The starting design is an antibody Fv set against a largely helical CsbD family protein from Chloroflexota.

Target sequence: MADHSLRDRIQGDWKQLSGSVHHEWSKLTRDDVGQIKGNVEILAGKIQERYSVTEAEASKQIEQWISTFQAYKAKQTNSDPSSES

Starting design: VH: DVQLQESGPSLVKPSQTLSLTCSVTGDSVTNHGWSWIRKFPGNRLEYMGYVALIGEPVYNPSLKSRISITRDTSKNQYYLDLNSVTTEDTATYYCANQFHDYWGQGTLVTVSA VL: DIVLTQSPATLSVTPGNSVSLSCRASQSDDDNLHWYQQKSHESPRLLIKAADIRASGIPSRFSGSGSGTDFTLSINSVETEDFGMYFCQQLYDGVITFGGGTKLEIK

Predicted structure:
């Protein structure tokens, strides 16, 4: 599994992803999210802290979340022929 | 293409439970979080709640004791249940994905004796 | 709680002119402010996400700006299809709130 690829994927899309962090992990505070700044290790640490879960479980949730977001993005660019700008 | 369609009753009596279904096509209900939003007469929008990708629902505190949002992956649907409705729950109800760029057409529900 | 105050409540404009719509948040949350358009008999349409990012398929005449508690949606050279309701929306500390809306109508 490409962990550096995961880090790069989060960093590159962080502005959009940061908004969905609160939707996915509602126990994370505004200050928590502000500290992440696209750093996947910080995100995992915050999930572990706020949800009392293991690093392995936090990482599993993050991987699922990012994979789903990137599948969504891929469908947007391939299936939106009416896009303009 | 992802499409969402609301279905359910257009008329509900006070004190009953309002139950709506959002049917998702073009994607799996497991690939997103999903939300319910309503628009009251007078054009005010209210975010009702959502079910997250990892499965934990989050509700508007003003509705918390009355609302349930669930999903059924085998039917590719998710649901709104709002219990103990009053005439003030009359609104157009929308389903949407977590990014709010896919919306259903909306369904008007009237609560009236 | 979080309050989003949109102004003006109604804005009349002649097509071709430019307008600015205001959204003021009671709590600062710089990257979680979004803008929506809703035309009569249509579902809401996401216009701007994260204060200043146009959503997919949104014409360049729409732009968002602002930070902290003061945000603006700008529409350069309003077209007849732009009339309708405009809402801002904030996610702050797990709470999602919509503003009361601005009605953009033909002058």
């Amino acid at each position: 599994m490409a962990d550096h690829s995961l880090r790069d994927r989060i960093q590159g899309d962080w502005k959009q992803l940061s908004g969905s962090v609160h939707h996915e992990w509602s126990k994370l505070t505004r200050d928590d999210v502000g500290q992440i700044k696209g750093n996947v290790e910080i995100l995992a640490g915050k999930i572990q802290e706020r949800y009392s879960v293991t690093e392995a479980e936090a990482s599993k949730q993050i991987e699922q979340w990012i994979s789903t977001f990137q599948a969504y993005k891929a469908k947007q660019t391939n299936s939106d022929p009416s896009s303009e700008s | 293409d992802v499409q969402l369609q609301e279905s359910g009753p257009s008329l509900v009596k006070p004190s009953q439970t309002l139950s709506l279904t959002c049917s998702v096509t073009g994607d799996s209900v497991t690939n997103h979080g999903w939300s319910w939003i309503r628009k009251f007469p007078g054009n005010r929008l209210e975010y009702m709640g959502y079910v997250a990708l990892i499965g934990e629902p989050v509700y508007n505190p003003s509705l918390k004791s009355r609302i349930s949002i669930t999903r059924d992956t085998s039917k590719n649907q998710y649901y709104l249940d709002l219990n103990s409705v009053t005439t003030e729950d009359t609104a157009t109800y929308y389903c949407a994905n977590q990014f709010h760029d896919y919306w259903g057409q909306g369904t008007l529900v009237t609560v009236s004796a | 709680d979080i309050v989003l105050t949109q102004s003006p409540a109604t804005l009349s404009v002649t097509p071709g002119n430019s307008v600015s719509l205001s959204c003021r948040a009671s709590q600062s949350d710089d990257d979680n402010l979004h803008w929506y358009q809703q035309k009569s008999h249509e579902s809401p349409r996401l216009l701007i996400k994260a204060a200043d990012i146009r959503a997919s398929g949104i014409p360049s005449r729409f732009s968002g700006s602002g930070s902290g508690t003061d945000f603006t949606l700008s529409i350069n050279s309003v077209e007849t299809e732009d009339f309708g309701m405009y809402f801002c929306q904030q996610l702050y500390d797990g709470v999602i709130t919509f503003g009361g809306g601005t009605k953009l109508e033909i002058k």

Numbering runs sequentially along each chain. Binder residues are marked heavy or light, and all others belong to the target. Every structure and outcome here is a computed prediction, and none comes from an assay.

Heavy CDR-H2 lies against H23, E24, Q61, Q64 and W65. CDR-H3 meets F69, Y72 and Q76, and heavy D27 pairs with K75. The light chain rests on H22 and H23 and forms salt bridges to K15 and R30.

## Step 1: Heavy 27, light 28, 91 and 93

The substitutions are D to E at heavy position 27, and S to I at 28, L to N at 91 and D to E at 93 in the light chain. Heavy D27 pairs with K75, light S28 bonds to R30 through its backbone, light L91 rests on H22 and H23, and light D93 grazes H22, T29 and R30. How would you characterise the outcome?

Predicted binding is essentially unchanged, so the start remains the running best. The K75 bridge and backbone bond survive. Light E93 gains a hydrogen bond to the R30 backbone while light N91 gives up packing, which may cancel out.

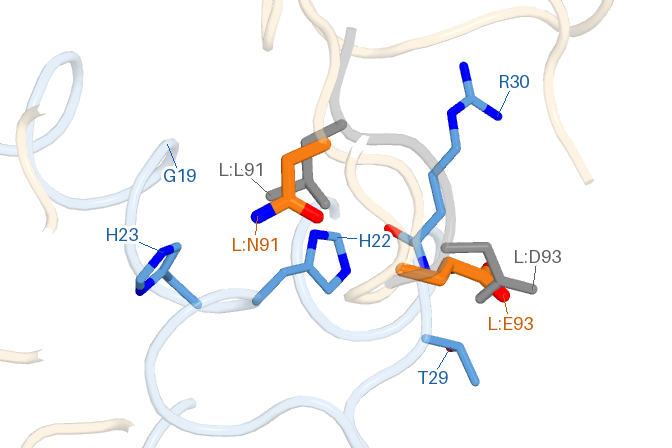
Light D to E at 93 and L to N at 91 near H22, H23 and R30, with old side chains gray, new ones orange and target residues blue. Only one of the repeated predictions is pictured each time, with dashes for its possible hydrogen bonds; only those that persist from model to model count as bonds in the text.

## Step 2: Heavy 50 and 54

Y becomes F at heavy position 50, and I becomes M at heavy 54. The tyrosine lies on H23 and hydrogen-bonds to the backbone of H22 and H23, while the isoleucine contacts E24 and Q61. Is this a better, worse or equivalent binder?

It is predicted to be equivalent and is set aside. Heavy F50 still covers H23, and heavy M54 reaches Q61 and Q64. The tyrosine hydroxyl seems dispensable here, though new bonds from heavy E56 to S26 and Y51 may mask its loss.

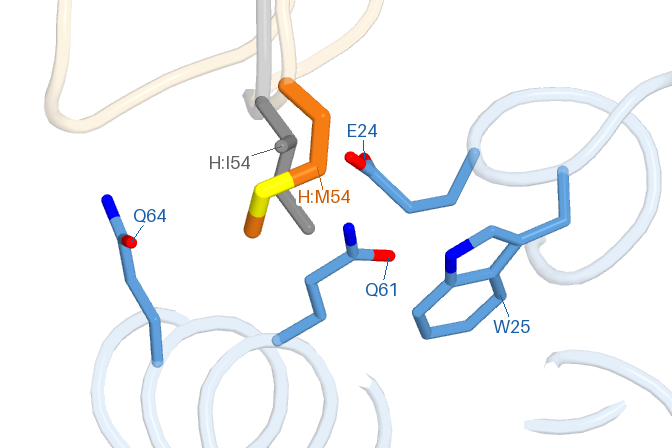
Heavy I to M at 54, with E24, Q61 and Q64.

## Step 3: Heavy 50, light 28, 29 and 49

Heavy position 50, on H22 and H23, goes from Y to T. The light chain takes S to Y at 28 and D to Q at 29, both contacting R30, and K to N at 49, which brushes Q16. Would the complex be more or less stable?

It is modelled as about equally stable, and the running best stands. Heavy T50 stays on H23, but light positions 28 and 29 lose their bonds to R30. The binder shifts, and heavy D27 and heavy H32 hydrogen-bond to Y72, perhaps compensating.

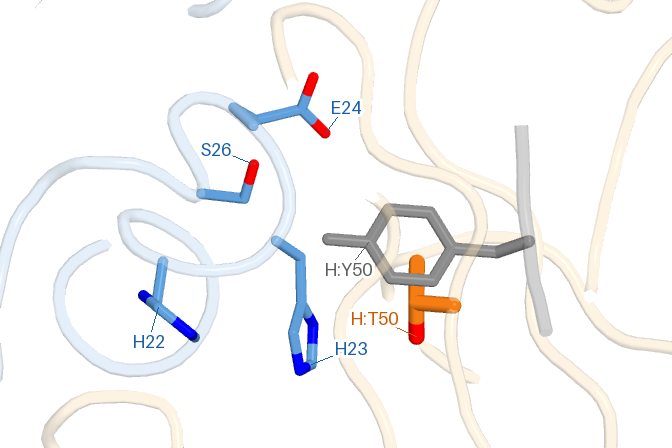
Heavy Y to T at 50, with H22, H23 and E24.

## Step 4: Heavy 52 and 102

Heavy A52 sits against E24 and heavy Y102 against Y72. If the budget covers only improved binders, does A to R at position 52 with Y to Q at 102 qualify?

It does not: predicted binding goes down, and no reliable docking emerges. Arginine could complement E24 in charge but may be too large for an alanine's space. Losing the ring beside Y72 could also matter.

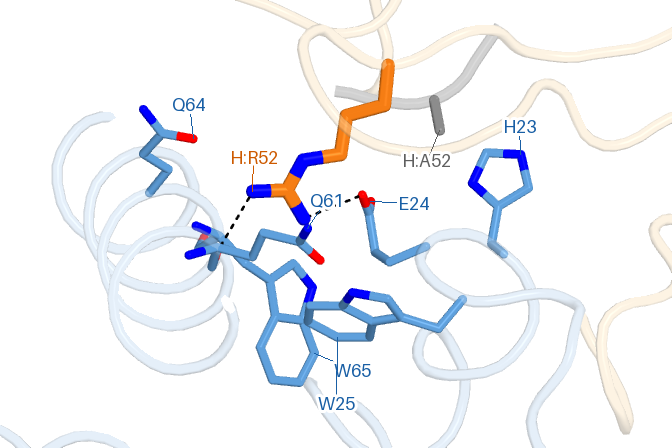
Heavy A to R at 52, with E24, W25 and W65.

## Step 5: Heavy 53, light 32 and 96

Heavy position 53 goes from L to F, light 32 from N to Y, and light 96 from I to Y. The leucine lies on Q64 and W65 and bonds to E24 through its backbone. The asparagine skims S18, G19 and H22, and the isoleucine skims H23. Should we worry about binding?

No, it is predicted to improve, and all three substitutions enter the running best. Heavy F53 extends its packing to E24, W25 and Q61. Light Y32 covers G19 and bonds to the S18 backbone, and light Y96 settles on H23. The rings probably fill space left empty before, though their separate shares are unknown.

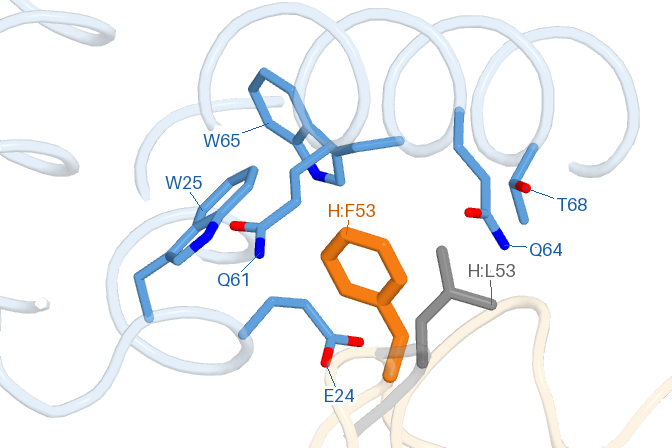
Heavy L to F at 53, with E24, W25, Q61, Q64 and W65.

## Step 6: Heavy 31 and light 95

N becomes R at heavy position 31, whose backbone bonds to T68. V becomes L at light 95, which has no lasting target contact. What happens to binding?

The prediction is about the same, and neither is kept. Heavy R31 retains the bond, which needs no particular side chain, and light L95 stays clear of the target.

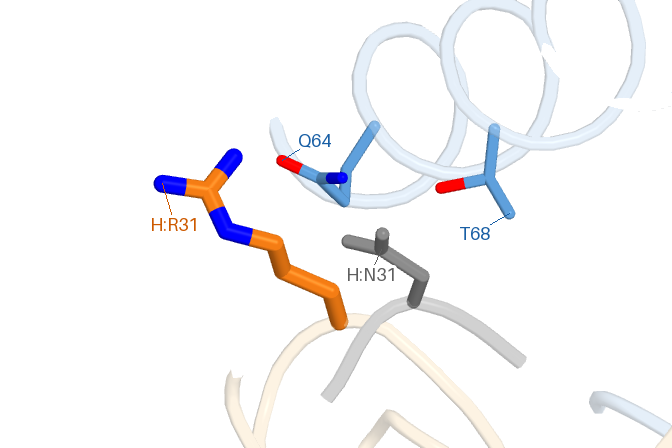
Heavy N to R at 31, with Q64 and T68.

## Step 7: Heavy 33

The backbone of heavy G33 hydrogen-bonds to E24. Does G to Y at this position make a better, worse or equivalent binder?

The predicted binder is far worse, with no dependable placement on the target. Glycine probably allows a close approach to E24 that a bulky ring blocks.

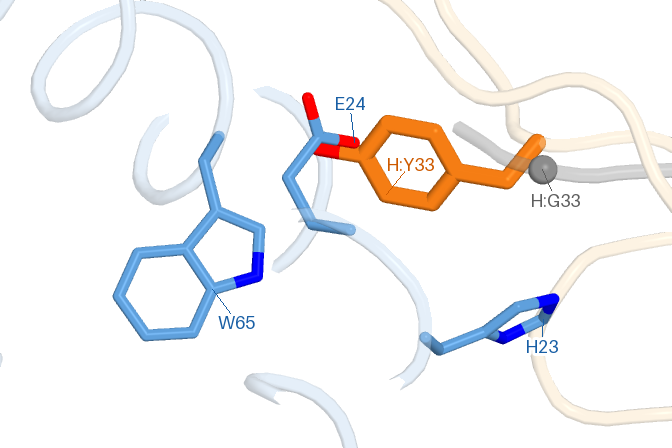
Heavy G to Y at 33, with H23, E24 and W65.

## Step 8: Heavy 53 and 101

Heavy F53 nestles among E24, W25, Q61, Q64 and W65, and heavy D101 bonds to Y72 and Q76. With F to Y at position 53 and D to E at 101, would the complex gain or lose stability?

It is predicted to be far less stable, and its arrangement is uncertain. The added hydroxyl may not fit near the tryptophans, or the longer acid may overshoot its partners.

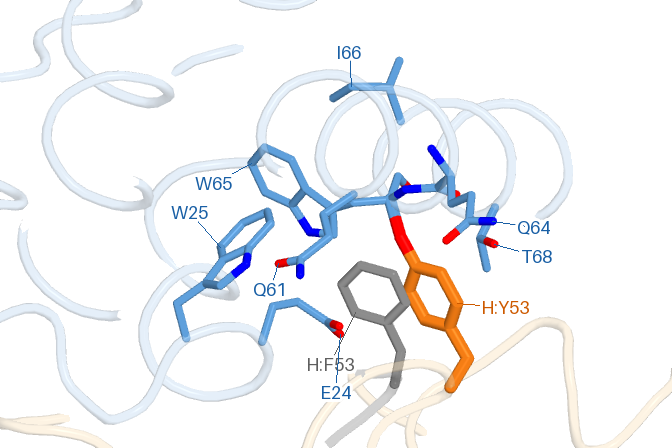
Heavy F to Y at 53, with W25, Q64 and W65.

## Step 9: Heavy 31 and 52

The heavy chain takes N to R at position 31, backbone-bonded to T68, and A to S at 52, against E24. Does this pair earn a place in a budget reserved for improvements?

It does: predicted binding goes up, and both join the running best. Heavy R31 keeps its bond, heavy S52 adds one to the E24 backbone, and heavy Y50 now bonds to E24. Since the arginine made little difference in step 6, the small, polar serine is the likelier cause, though it is never tried alone.

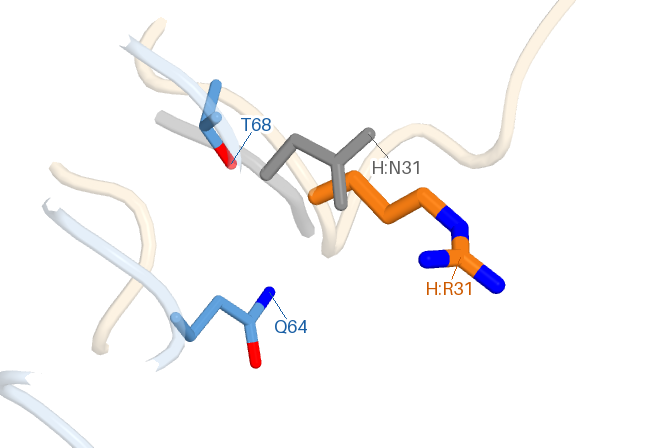
Heavy N to R at 31, with Q64 and T68.

## Step 10: Heavy 53 and 101, light 32 and 92

The heavy substitutions are F to Y at position 53, beside W25 and W65, and D to S at 101, on Y72. The light ones are Y to Q at 32, on K15 and G19, and Y to N at 92, on R30. Is there cause for concern?

Yes, binding is predicted to worsen greatly, and no convincing complex forms. Tyrosine at heavy 53 is again a suspect, but heavy D101 is also replaced again, and two packing rings are gone.

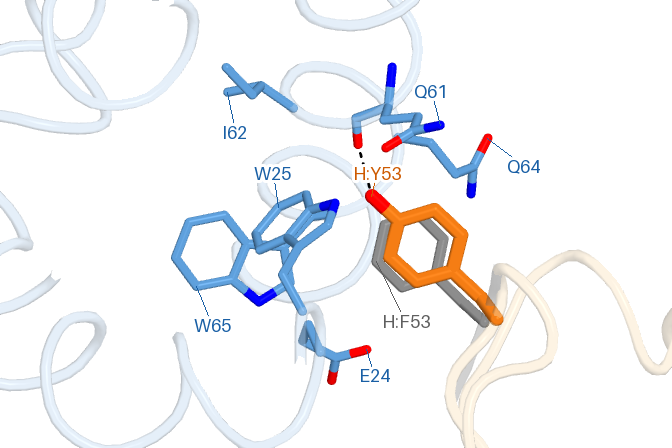
Heavy F to Y at 53, with E24, W25 and W65.

## Step 11: Heavy 53, light 49, 93 and 96

Heavy position 53, beside W25 and W65, goes from F to W. The light chain takes K to T at 49, bonded to Y72, D to Y at 93, grazing H22 and R30, and Y to H at 96, on H23. How would you describe the effect?

Predicted binding is severely impaired, with no trustworthy docking. Tryptophan may overfill the site that phenylalanine occupies, although the light substitutions could be equally responsible.

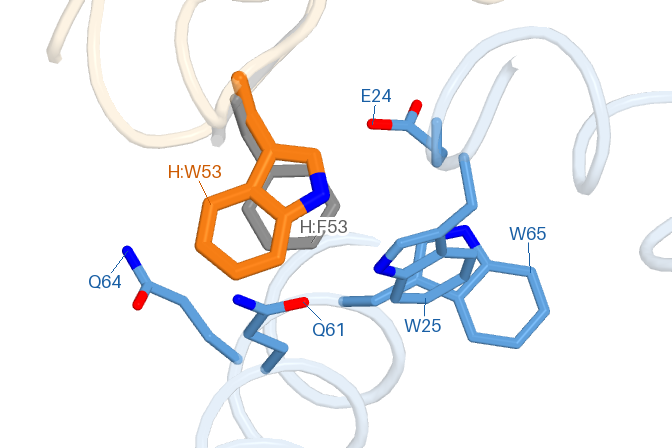
Heavy F to W at 53, with W25, Q61 and W65.

## Step 12: Heavy 32 and light 91

H becomes N at heavy position 32, which just reaches T68, and L becomes I at light 91, which rests on H23. Is the binder better, worse or equivalent?

It is predicted to be worse. Neither new residue holds a contact, and heavy Y50 loses its bond to E24 while heavy F99 leaves T68. This looser fit may explain the decline.

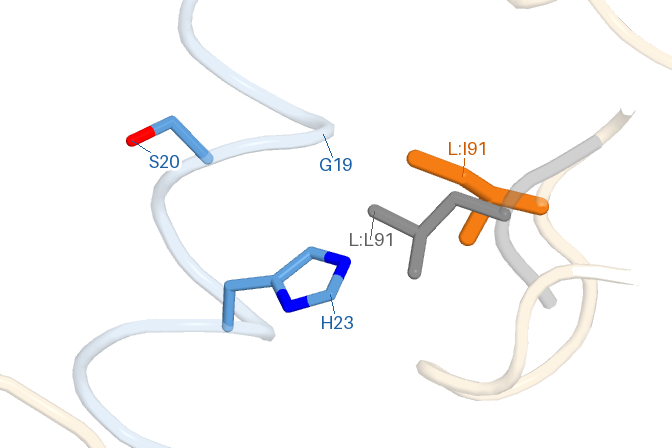
Light L to I at 91, with G19, S20 and H23.

## Step 13: Heavy 32

If H to N at heavy position 32, at the edge of T68, goes in alone, is the complex more or less stable?

It is modelled as less stable, so the running best holds. The asparagine grazes T68 much as the histidine does. A salt bridge from light D30 to R30 disappears, but local contacts offer no explanation.

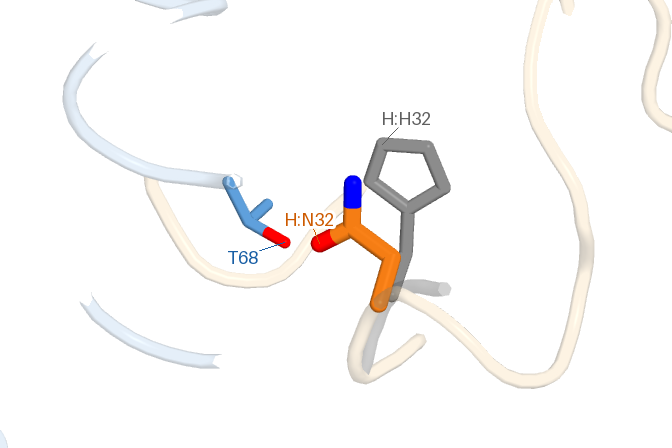
Heavy H to N at 32, with T68.

## Step 14: Heavy 32, 57 and 98, light 91

H to N at heavy position 32, near T68, and L to I at light 91, on H23, now come with two more heavy substitutions. These are P to L at 57, which has no stable target contact, and Q to G at 98, which brushes E24 and T68. Is this set worth funding as an improvement?

Yes, predicted binding rises, and all four pass into the running best. Heavy N32 now lies against T68 and Y72 and hydrogen-bonds to Y72, where heavy V2 and heavy D27 also gather. Light I91 only grazes G19. Heavy L57 and heavy G98 make no lasting contact, yet they are all that differs from step 12. One or both may give the loops room to reseat.

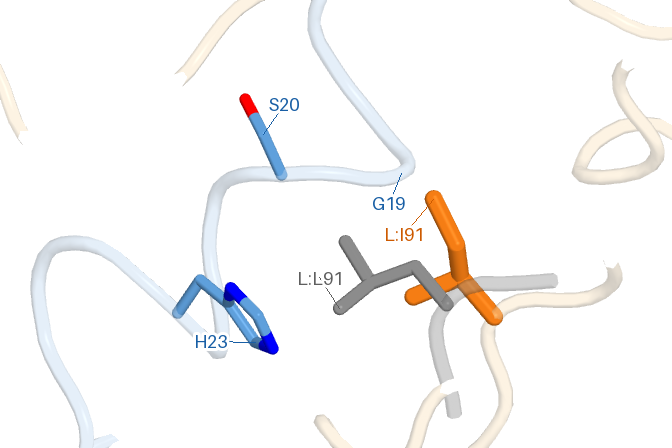
Light L to I at 91, with G19, S20 and H23.

## Step 15: Heavy 56

Heavy E56 hydrogen-bonds to Y51 and to both the side chain and backbone of S26. Should E to V at this position worry us?

Yes, predicted binding falls sharply. Valine still leans on Y51 but cannot make those hydrogen bonds, which suggests that the carboxylate anchors this part of the interface.

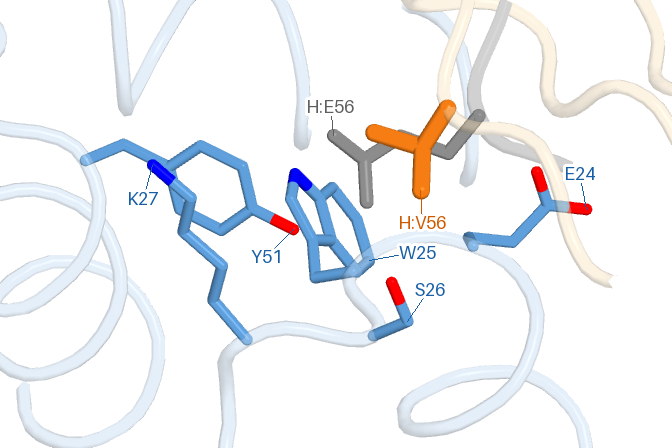
Heavy E to V at 56, with S26, K27 and Y51.

## Step 16: Light 29

Light D29 forms a salt bridge with R30. What is the outcome of D to I at this position?

Predicted binding improves, giving a new running best. The isoleucine itself makes no persistent contact, but light D31 now pairs with K15, light Y32 bonds to S18, and light Y96 to the G19 backbone. Giving up the bridge may let the light chain settle better along that helix.

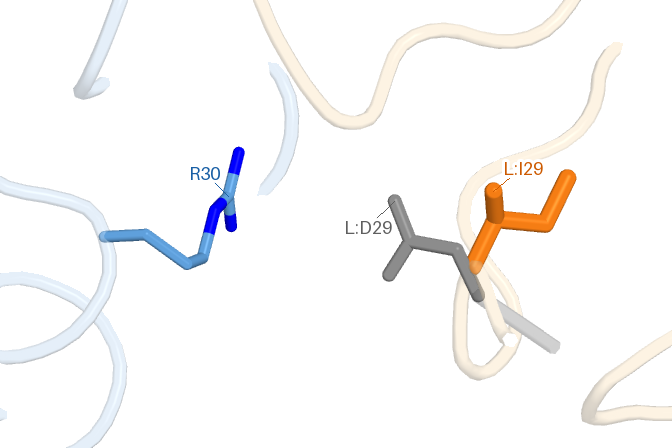
Light D to I at 29, with R30.

## Step 17: Heavy 56, light 91 and 96

E becomes R at heavy position 56, bonded to S26 and Y51. I becomes Y at light 91, barely reaching G19, and Y becomes H at light 96, bonded to G19 and H23. Does this give a better, worse or equivalent binder?

It is predicted to be far worse and finds no reliable placement. Losing the carboxylate fits step 15, and histidine at light 96 also features in the decline at step 11, but no one substitution can be blamed.

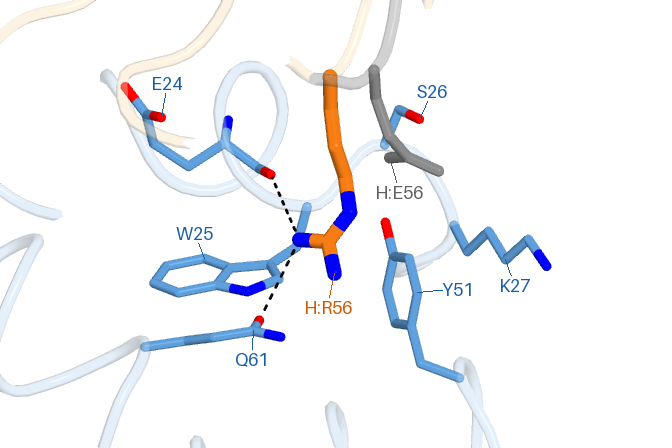
Heavy E to R at 56, with S26, K27 and Y51.

The overall best is the design from step 16, which carries the substitutions from steps 5, 9, 14 and 16. It has a confidently modelled interface and is predicted to bind far better than the start.

Final design: VH: DVQLQESGPSLVKPSQTLSLTCSVTGDSVTRNGWSWIRKFPGNRLEYMGYVSFIGELVYNPSLKSRISITRDTSKNQYYLDLNSVTTEDTATYYCANGFHDYWGQGTLVTVSA VL: DIVLTQSPATLSVTPGNSVSLSCRASQSIDDYLHWYQQKSHESPRLLIKAADIRASGIPSRFSGSGSGTDFTLSINSVETEDFGMYFCQQIYDGVYTFGGGTKLEIK

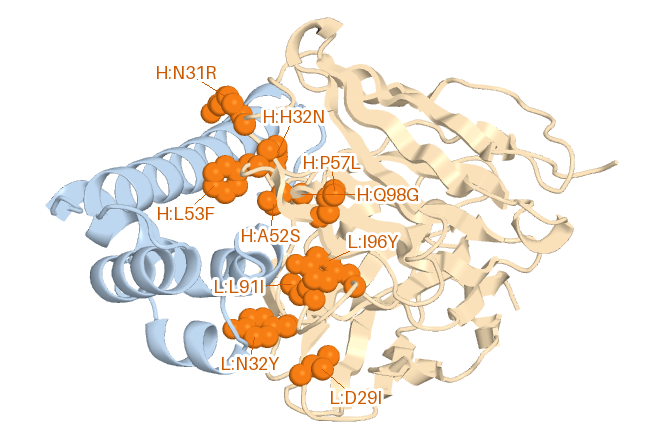
The whole final complex, with the target pale blue, the binder pale orange and side chains that differ from the start as orange spheres.

The predictions favor a close heavy-chain fit around E24: glycine at heavy 33, a small residue such as serine at heavy 52, and phenylalanine at heavy 53 against W25 and W65. Glutamate at heavy 56 supplies hydrogen bonds to S26 and Y51. Around T68 and Y72, the favored design uses the rings of heavy F99 and heavy Y102, with heavy N32 helpful only in the combination of step 14. On the light side, tyrosines at 32 and 96 cover S18, G19 and H23, acids at 31 and 52 meet K15, and isoleucine at 29 does better than a salt bridge to R30.

The predictions argue most clearly against bulk at heavy 33 and loss of the acid at heavy 56. Arginine at heavy 52, tyrosine or tryptophan at heavy 53, replacement of heavy D101 and histidine at light 96 also look best avoided, though each appears only alongside other substitutions.